Side-chain changes in a minibinder for GDP-mannose pyrophosphatase

The target was a bacterial GDP-mannose pyrophosphatase, possibly a single domain of it. Its site spanned a helix, two strands and the adjoining loops.

Target sequence: MTGSFRYLGEDPVFEGYIIRVAKGRFEAPDGSVFERDIVRHPGAVSVVPYHGDGTVTMVRQYRAALDMHLLEIPAGKRDVADEAPILTAHRELAEEVGLQAGRMEPLVEFVNSAGFTDEYSHVFLGTELVEVARDLQGIEEEHLTIERIHLDEVPAMIADHRLLDIKSIIGLTMLRDRLGSGGV

Starting binder sequence: MKKGKTKKEREKELEYYMKVYLRLMEHFKELHEEFIESGAPESNIELAKKLAAKARRRHKKTVKEYKQ

The two are predicted to dock like this:
């Protein structure tokens, strides 16, 4: 017995467009073996596009799993092998909302639902924004709308559930905190 | 560039774009150097270099448009 948990491998169950479902096998510290349903995800990168005047660019996008439109910061999956998250951030911002950020910096990293998925998220802060041509990559993106919101509205939008998306809640809240501490 | 703007508004927008593209070029050049120093995958090194060159080309194009 090693005194720690050990990953023993997994058997595939389902290969989706984005996710892969597997039966993972694990050894507990006492030597016993158990299984868990695991959702393998490529990871996500998102950007808070801050205009410097208290406003950010958001998208409103159809989310099929919820059958609803959700207000979100621009985001994409990590779908290019070995691509550094900051390079993905620049690419996704341009493709989805038609913006380039003169400055791009890490804001926060997190896991969404560690009980069943390895999805890992990077959130960047993009500033010094300029417009470029959009390059939309799917049905949902072809029908999304772009909105500009003021950061002062964020607490109310969280409280009344106009903002439900967790990466957006985290990213916008952290930006507000940074700006309130005198940082730019 | 958006159409329908006054000449003065367009000139200010182009001045802003010129400034941002210079900063983008500097940003991607810095990233390129950092990727080399850290031993990042070759694809990241080459992409950073390519993005710096693209920002430089966009800057030059914007300067030409501003002068016209």
């Amino acid at each position: 017995m090693t005194g720690s948990f050990r990953y023993l491998g997994e058997d595939p169950v389902f290969e989706g467009y984005i996710i892969r479902v597997a039966k993972g096998r694990f050894e507990a510290p006492d030597g016993s073996v158990f299984e868990r349903d695991i959702v393998r995800h490529p990871g996500a990168v998102s950007v808070v596009p801050y205009h410097g005047d208290g406003t950010v660019t958001m998208v409103r996008q159809y989310r099929a799993a919820l059958d609803m439109h959700l207000l979100e910061i621009p985001a994409g999956k990590r779908d290019v092998a070995d691509e550094a998250p900051i390079l993905t951030a620049h690419r996704e911002l341009a493709e989805e909302v038609g913006l380039q950020a003169g400055r791009m910096e890490p804001l926060v990293e997190f896991v969404n639902s560690a009980g069943f998925t390895d999805e890992y998220s990077h959130v960047f802060l993009g500033t010094e924004l300029v417009e470029v041509a959009r390059d939309l990559q799917g049905i949902e993106e072809e029908h999304l709308t772009i909105e500009r919101i003021h950061l002062d509205e964020v607490p109310a939008m969280i409280a009344d559930h106009r903002l439900l998306d967790i990466k957006s809640i985290i990213g916008l809240t952290m930006l507000r905190d940074r700006l309130g501490s005198g940082g730019v | 560039m958006k159409k329908g703007k006054t000449k003065k508004e367009r000139e200010k927008e182009l001045e802003y774009y010129m400034k941002v593209y210079l900063r983008l070029m500097e940003h991607f050049k810095e990233l390129h150097e950092e990727f080399i120093e850290s031993g990042a995958p070759e694809s990241n090194i080459e992409l950073a270099k390519k993005l710096a060159a693209k920002a430089r080309r966009r800057h030059k194009k914007t300067v030409k448009e501003y002068k016209q």

The 68-residue binder laid two helices and a loop across target segments D82–H90, Q100–M104 and E128–V132, so every residue numbered above 68 belongs to the target. All structures and binding outcomes here were computed, not measured. Each design was compared with the baseline, the best design up to that point.

1. Y17→R changed a first-helix tyrosine that rested on target V130 and hydrogen-bonded to the E131 backbone. The binder carrying it was predicted to outperform the starting design and became the baseline. Arginine kept both interactions, so the contacts did not explain the gain.

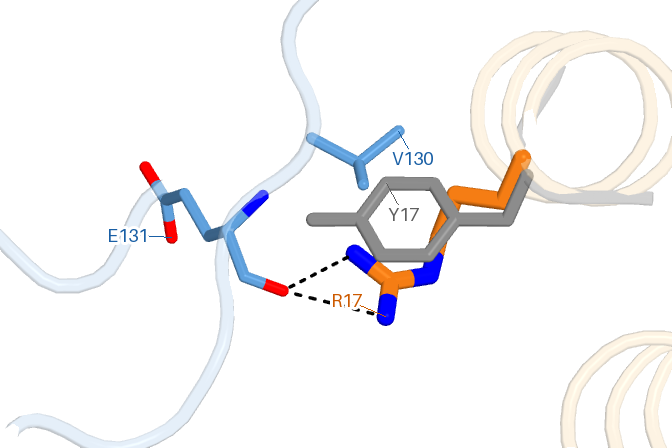
Y17→R beside target V130 and E131, with the old side chain gray, the new one orange and target residues blue. Throughout, dashed lines are the polar contacts of just the one model drawn; some don't hold up in repeat predictions, and the text doesn't count them.

2. R23→I replaced an arginine that lay against G102, R103 and E128, forming a salt bridge with E128 despite the nearby positive charge of R103. Predicted affinity was far lower, and the change was dropped. Isoleucine reached only G102, and the Y16–E128 and L24–A101 contacts disappeared. In these surroundings, the lost interactions probably outweighed any relief from repulsion.

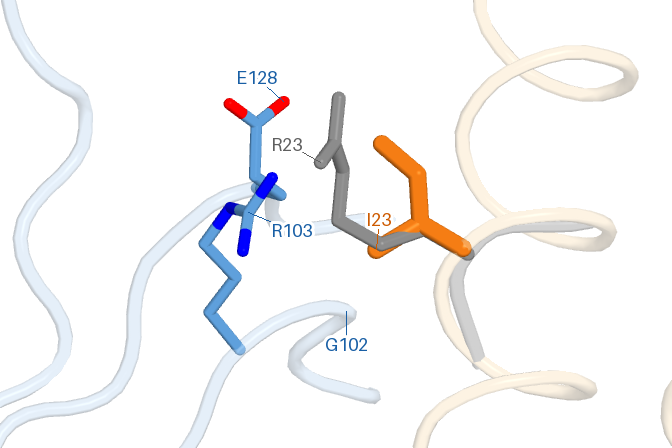
R23→I with target G102, R103 and E128.

3. F35→D put a carboxylate where a ring had covered A84 and L87. The modelled result was a large loss of binding, and the baseline stood. No reliable binding position emerged, plausibly because this nonpolar patch could not compensate a charge for losing its surrounding water.

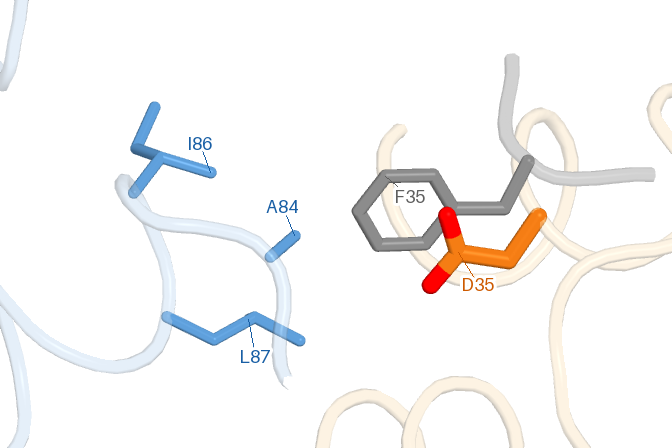
F35→D with target A84, I86 and L87.

4. R17→Y + K29→A + L31→I + H59→Y altered the arginine at V130 and E131, the leucine touching I86, and two residues without steady target contacts. In silico, the set lowered affinity sharply and was discarded. Y17 and I31 retained their predecessors' partners. Undoing the first change probably contributed, but the contacts did not account for so large a fall.

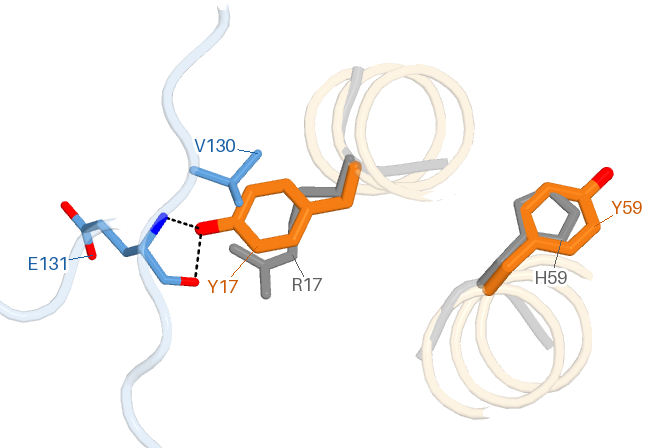
R17→Y and H59→Y, with target V130 and E131.

5. F28→T removed the ring that leaned on target H90. This binder was predicted to underperform the baseline, so F28 stayed. Threonine made no lasting contact, and binder L24 came away from A101 and G102. The shorter side chain was probably unable to span the gap to H90.

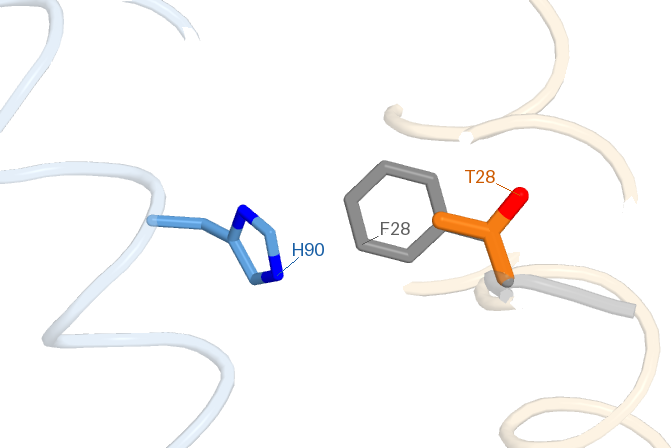
F28→T with target H90.

6. L51→G removed a second-helix side chain that only grazed L87. Computed affinity was about the same, and the baseline was kept. Glycine had no steady partner and the L24–A101 contact lapsed, suggesting that neither that contact nor the leucine contributed much.

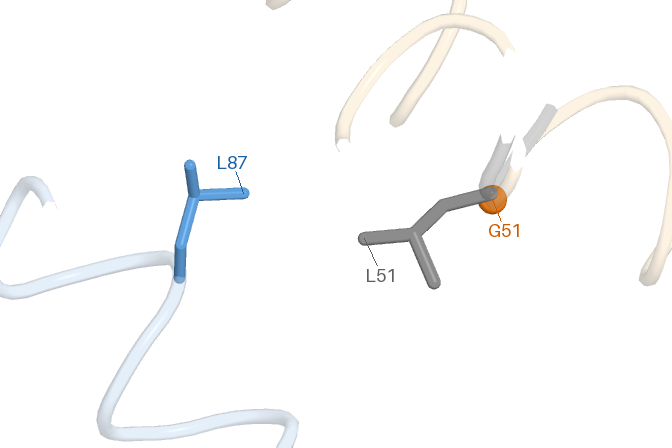
L51→G with target L87.

7. Y21→F + R23→I + L24→S + L31→I changed the tyrosine on V130, the arginine paired with E128, the leucine across Q100–G102 and the leucine on I86. The predicted result was improved binding, and all four entered the baseline. F21 reached Q100 and V132 as well as V130, S24 hydrogen-bonded to Q100, and I31 stayed on I86. I23 now met G102, R103 and E128. Binder K19 gained a salt bridge to E128 and H27 reached R103 and M104, although Y16 lost its packing against E128 and V130. The small serine may have let the helix settle closer while K19 took over the charge pairing, accommodating the previously costly I23. This design alone could not apportion the credit.

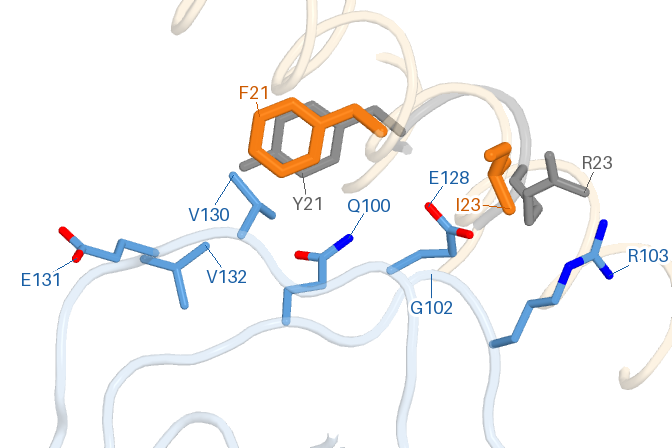
R23→I and Y21→F, with target Q100, G102, R103, E128 and V130–V132.

8. G4→R + Y16→R + K49→L + A55→Q replaced a tyrosine bonded to the L129 backbone, an alanine brushing Q100, and two residues with no steady partner. The set was computed to lower affinity and was not kept. R16 preserved the hydrogen bond, Q55 met Q100, and other new contacts included a salt bridge from binder E30 to R103. However, the K19–E128 bridge broke and F21 left Q100 and V130. These losses may have dominated, though no single change could be blamed.

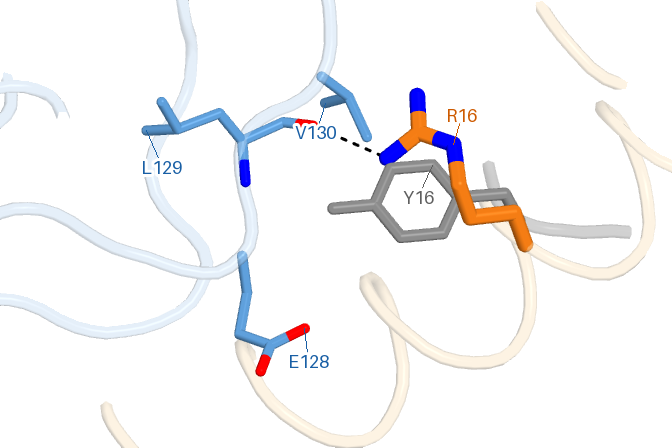
Y16→R with target E128, L129 and V130.

9. R17→L + S24→N + F35→M + L51→A changed the hydrogen-bond partners of E131 and Q100, the ring over A84 and L87, and the leucine skimming L87. This binder was predicted to fall far short of the baseline and was set aside. It could not be placed reliably on the target, perhaps because several anchors were disturbed at once.

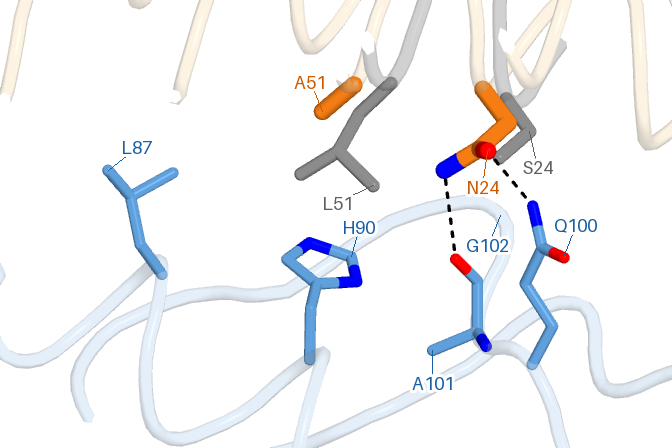
S24→N and L51→A, with target L87, H90 and Q100–G102.

10. K60→E reversed a second-helix charge that had no steady target contact. Predicted affinity was essentially unchanged, and K60 stayed. Glutamate found no partner either, consistent with a position outside the interface.

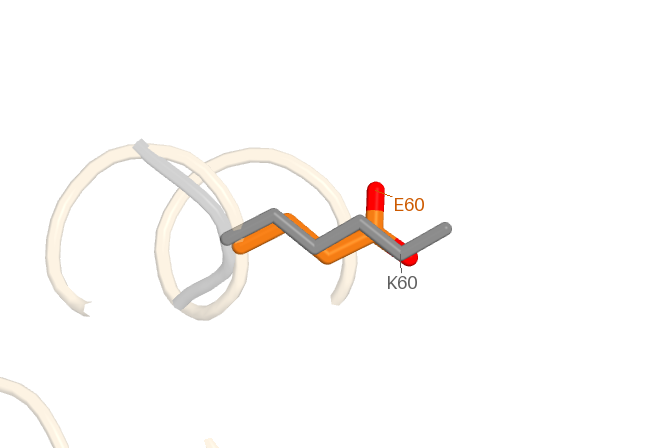
K60→E, with no target residue near enough to draw.

11. R17→M replaced the arginine that lay on V130 and bonded to the E131 backbone. The modelled result was a loss of binding, so arginine was retained. Methionine still touched V130 but lacked the hydrogen bond that both tyrosine and arginine had made. Nonpolar contact alone seemed a poor substitute.

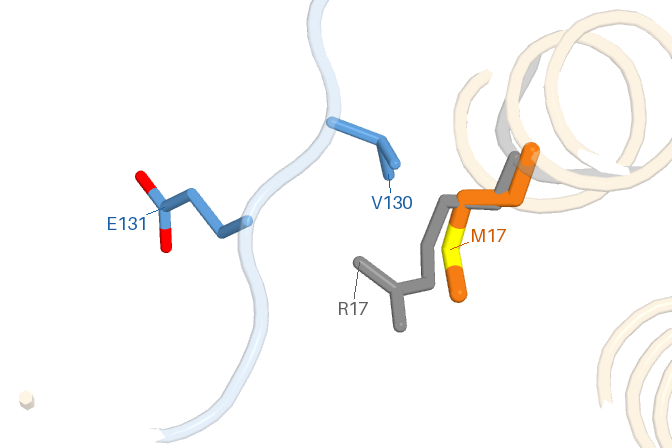
R17→M with target V130 and E131.

12. R58→Q shortened a second-helix residue that hydrogen-bonded to Q100 and touched V132. In silico, the change raised affinity, and it joined the baseline. Glutamine kept the Q100 bond and gave up V132. A shorter, neutral side chain may have made that bond at less cost in flexibility, although the contacts showed no clear gain.

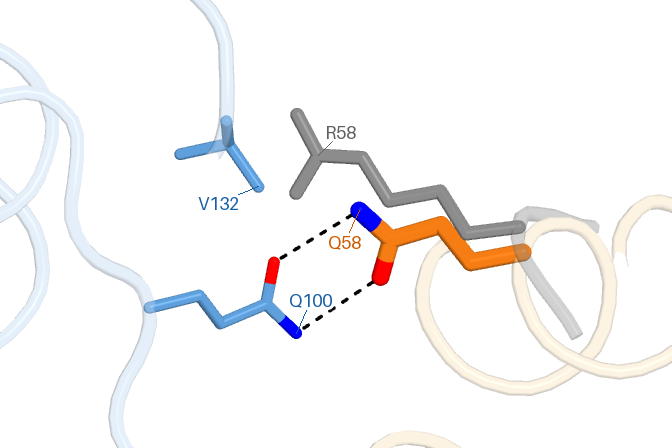
R58→Q with target Q100 and V132.

13. S24→L restored the original leucine in place of the serine bonded to Q100. This binder was predicted to underperform the baseline by a wide margin, so serine remained. Leucine touched Q100 and G102 without a hydrogen bond, while F21 lost Q100 and I23 lost R103 and E128. The single reversal isolated the value of S24 in this background and suggested that bulk here held its neighbours off the target.

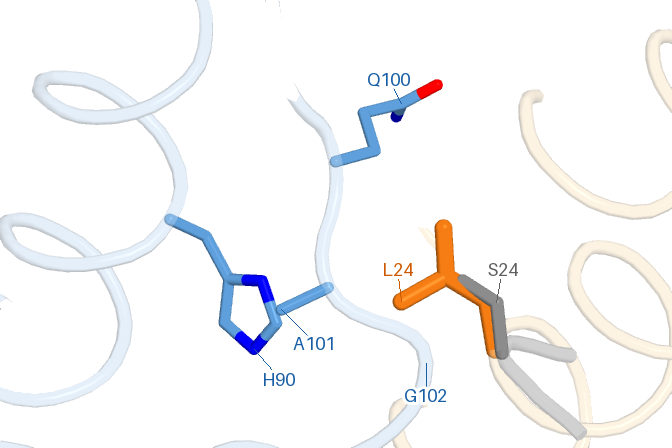
S24→L with target H90 and Q100–G102.

14. Y16→F + R17→L + S24→Q + F35→I altered the residues bonded to L129, E131 and Q100, along with the ring on A84 and L87. Computed affinity was far below that of the baseline, which stood. No dependable complex emerged. Removing polar groups at 16 and 17, enlarging 24 and shrinking 35 could each have contributed.

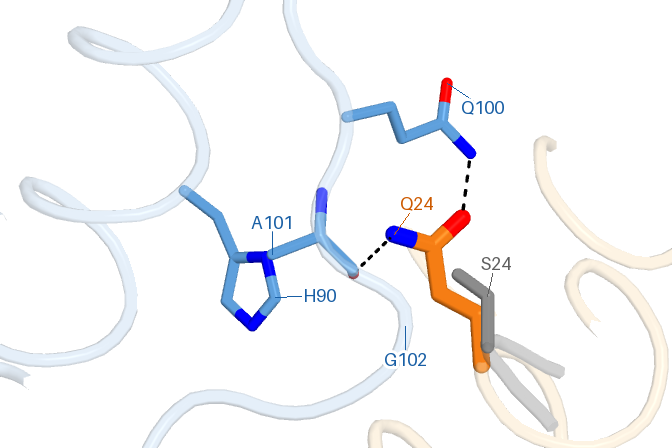
S24→Q with target H90 and Q100–G102.

15. V20→Y enlarged a valine seated against E128 and V130. The predicted result was weaker binding, and the change was dropped. Tyrosine kept both partners and added a hydrogen bond to E128, while binder N44 gained packing against A84. The K19–E128 bridge and I23–R103 contact were lost, however, suggesting that the ring displaced more useful interactions than it supplied.

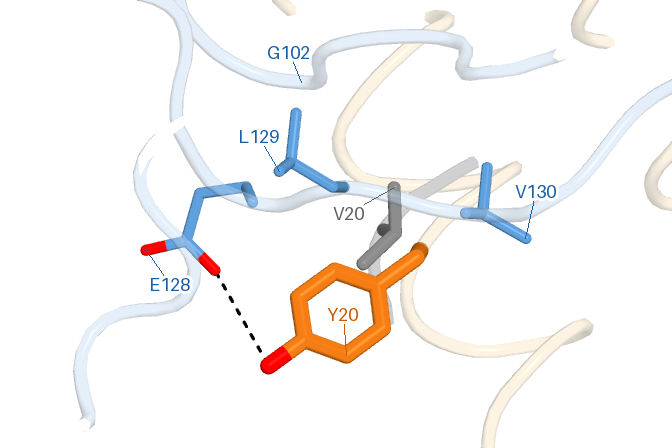
V20→Y with target G102 and E128–V130.

16. S24→E exchanged the small hydrogen-bond partner of Q100 for a longer, charged one. In silico, this greatly lowered affinity, and the baseline held. Glutamate still bonded to Q100 and lay along Q100–G102, but F21 lost Q100 and binder H27 lost its hydrogen bond to H90. The Q100 bond was apparently not enough without a small, neutral side chain.

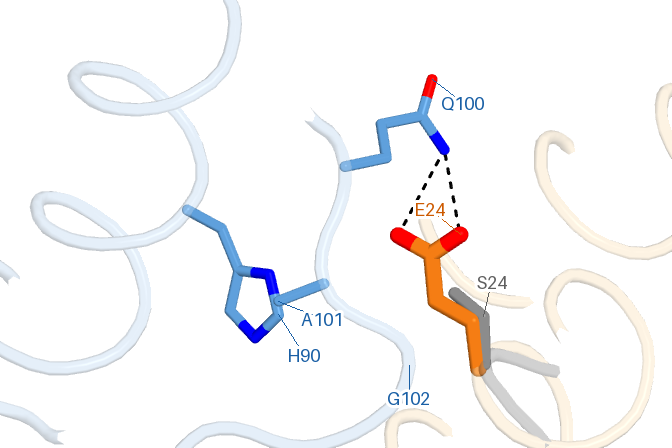
S24→E with target H90 and Q100–G102.

17. N44→L replaced a second-helix asparagine that hydrogen-bonded to the D82 and A84 backbone and touched E83 and L87. This binder was predicted to bind far more weakly and was not kept. Leucine retained only E83, and binder P41 lost D82. Though similar in size, it lacked the amide that probably fastened this end of the binder to the target loop.

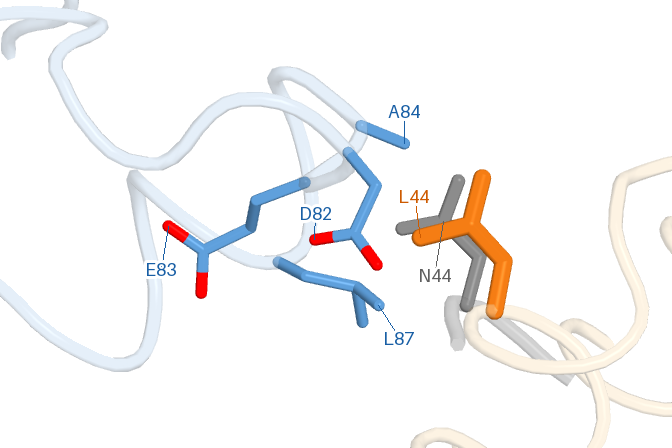
N44→L with target D82, E83, A84 and L87.

18. L22→W enlarged a first-helix residue with no steady target contact. Predicted affinity roughly matched the baseline, so leucine stayed. Tryptophan also made no lasting contact, and added packing between N44 and A84 brought no evident benefit.

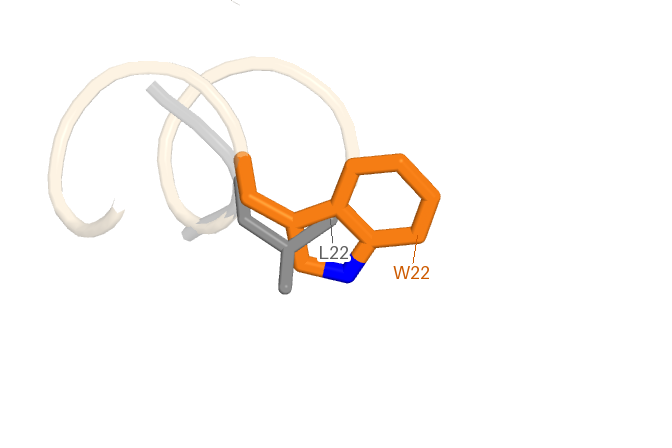
L22→W, with no target residue close enough to show.

The best binder was design 12, carrying Y17→R + Y21→F + R23→I + L24→S + L31→I + R58→Q. It was predicted to bind far better than the start, with a confidently modelled interface.

Final binder sequence: MKKGKTKKEREKELEYRMKVFLISMEHFKEIHEEFIESGAPESNIELAKKLAAKARRQHKKTVKEYKQ

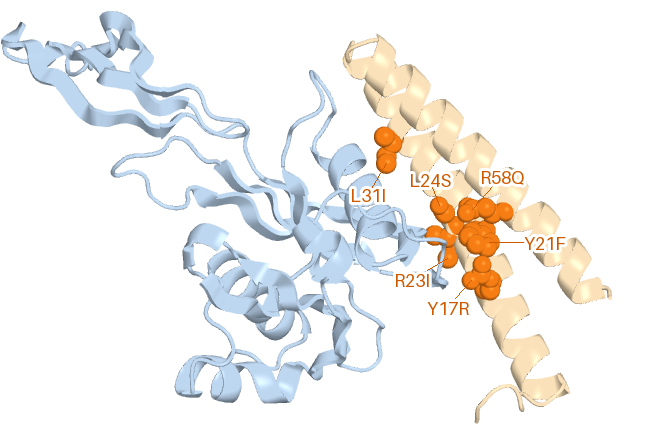
The final complex, with the target pale blue, the binder pale orange and side chains that differ from the start as orange spheres.

The predictions favored nonpolar contacts flanked by well-placed hydrogen bonds. Along target E128–V132, binder Y16 and R17 bonded to the backbone, compact V20 and aromatic F21 covered V130, and K19 paired with E128. Target Q100 suited neutral polar partners, serine at 24 and glutamine at 58, while binder H27 bonded to H90 and the M104 backbone. The target helix favored rings at 28 and 35, accompanied by aliphatic I31 and L47, and the adjoining loop favored the amide of N44.

The predictions argued against bulk at 20 or 24, a short side chain at 28, a carboxylate at 35, and nonpolar replacements at 17 or 44. Isoleucine at 23 was favored only in combination, with serine at 24. Changes at binder positions 22, 51 and 60 made little predicted difference.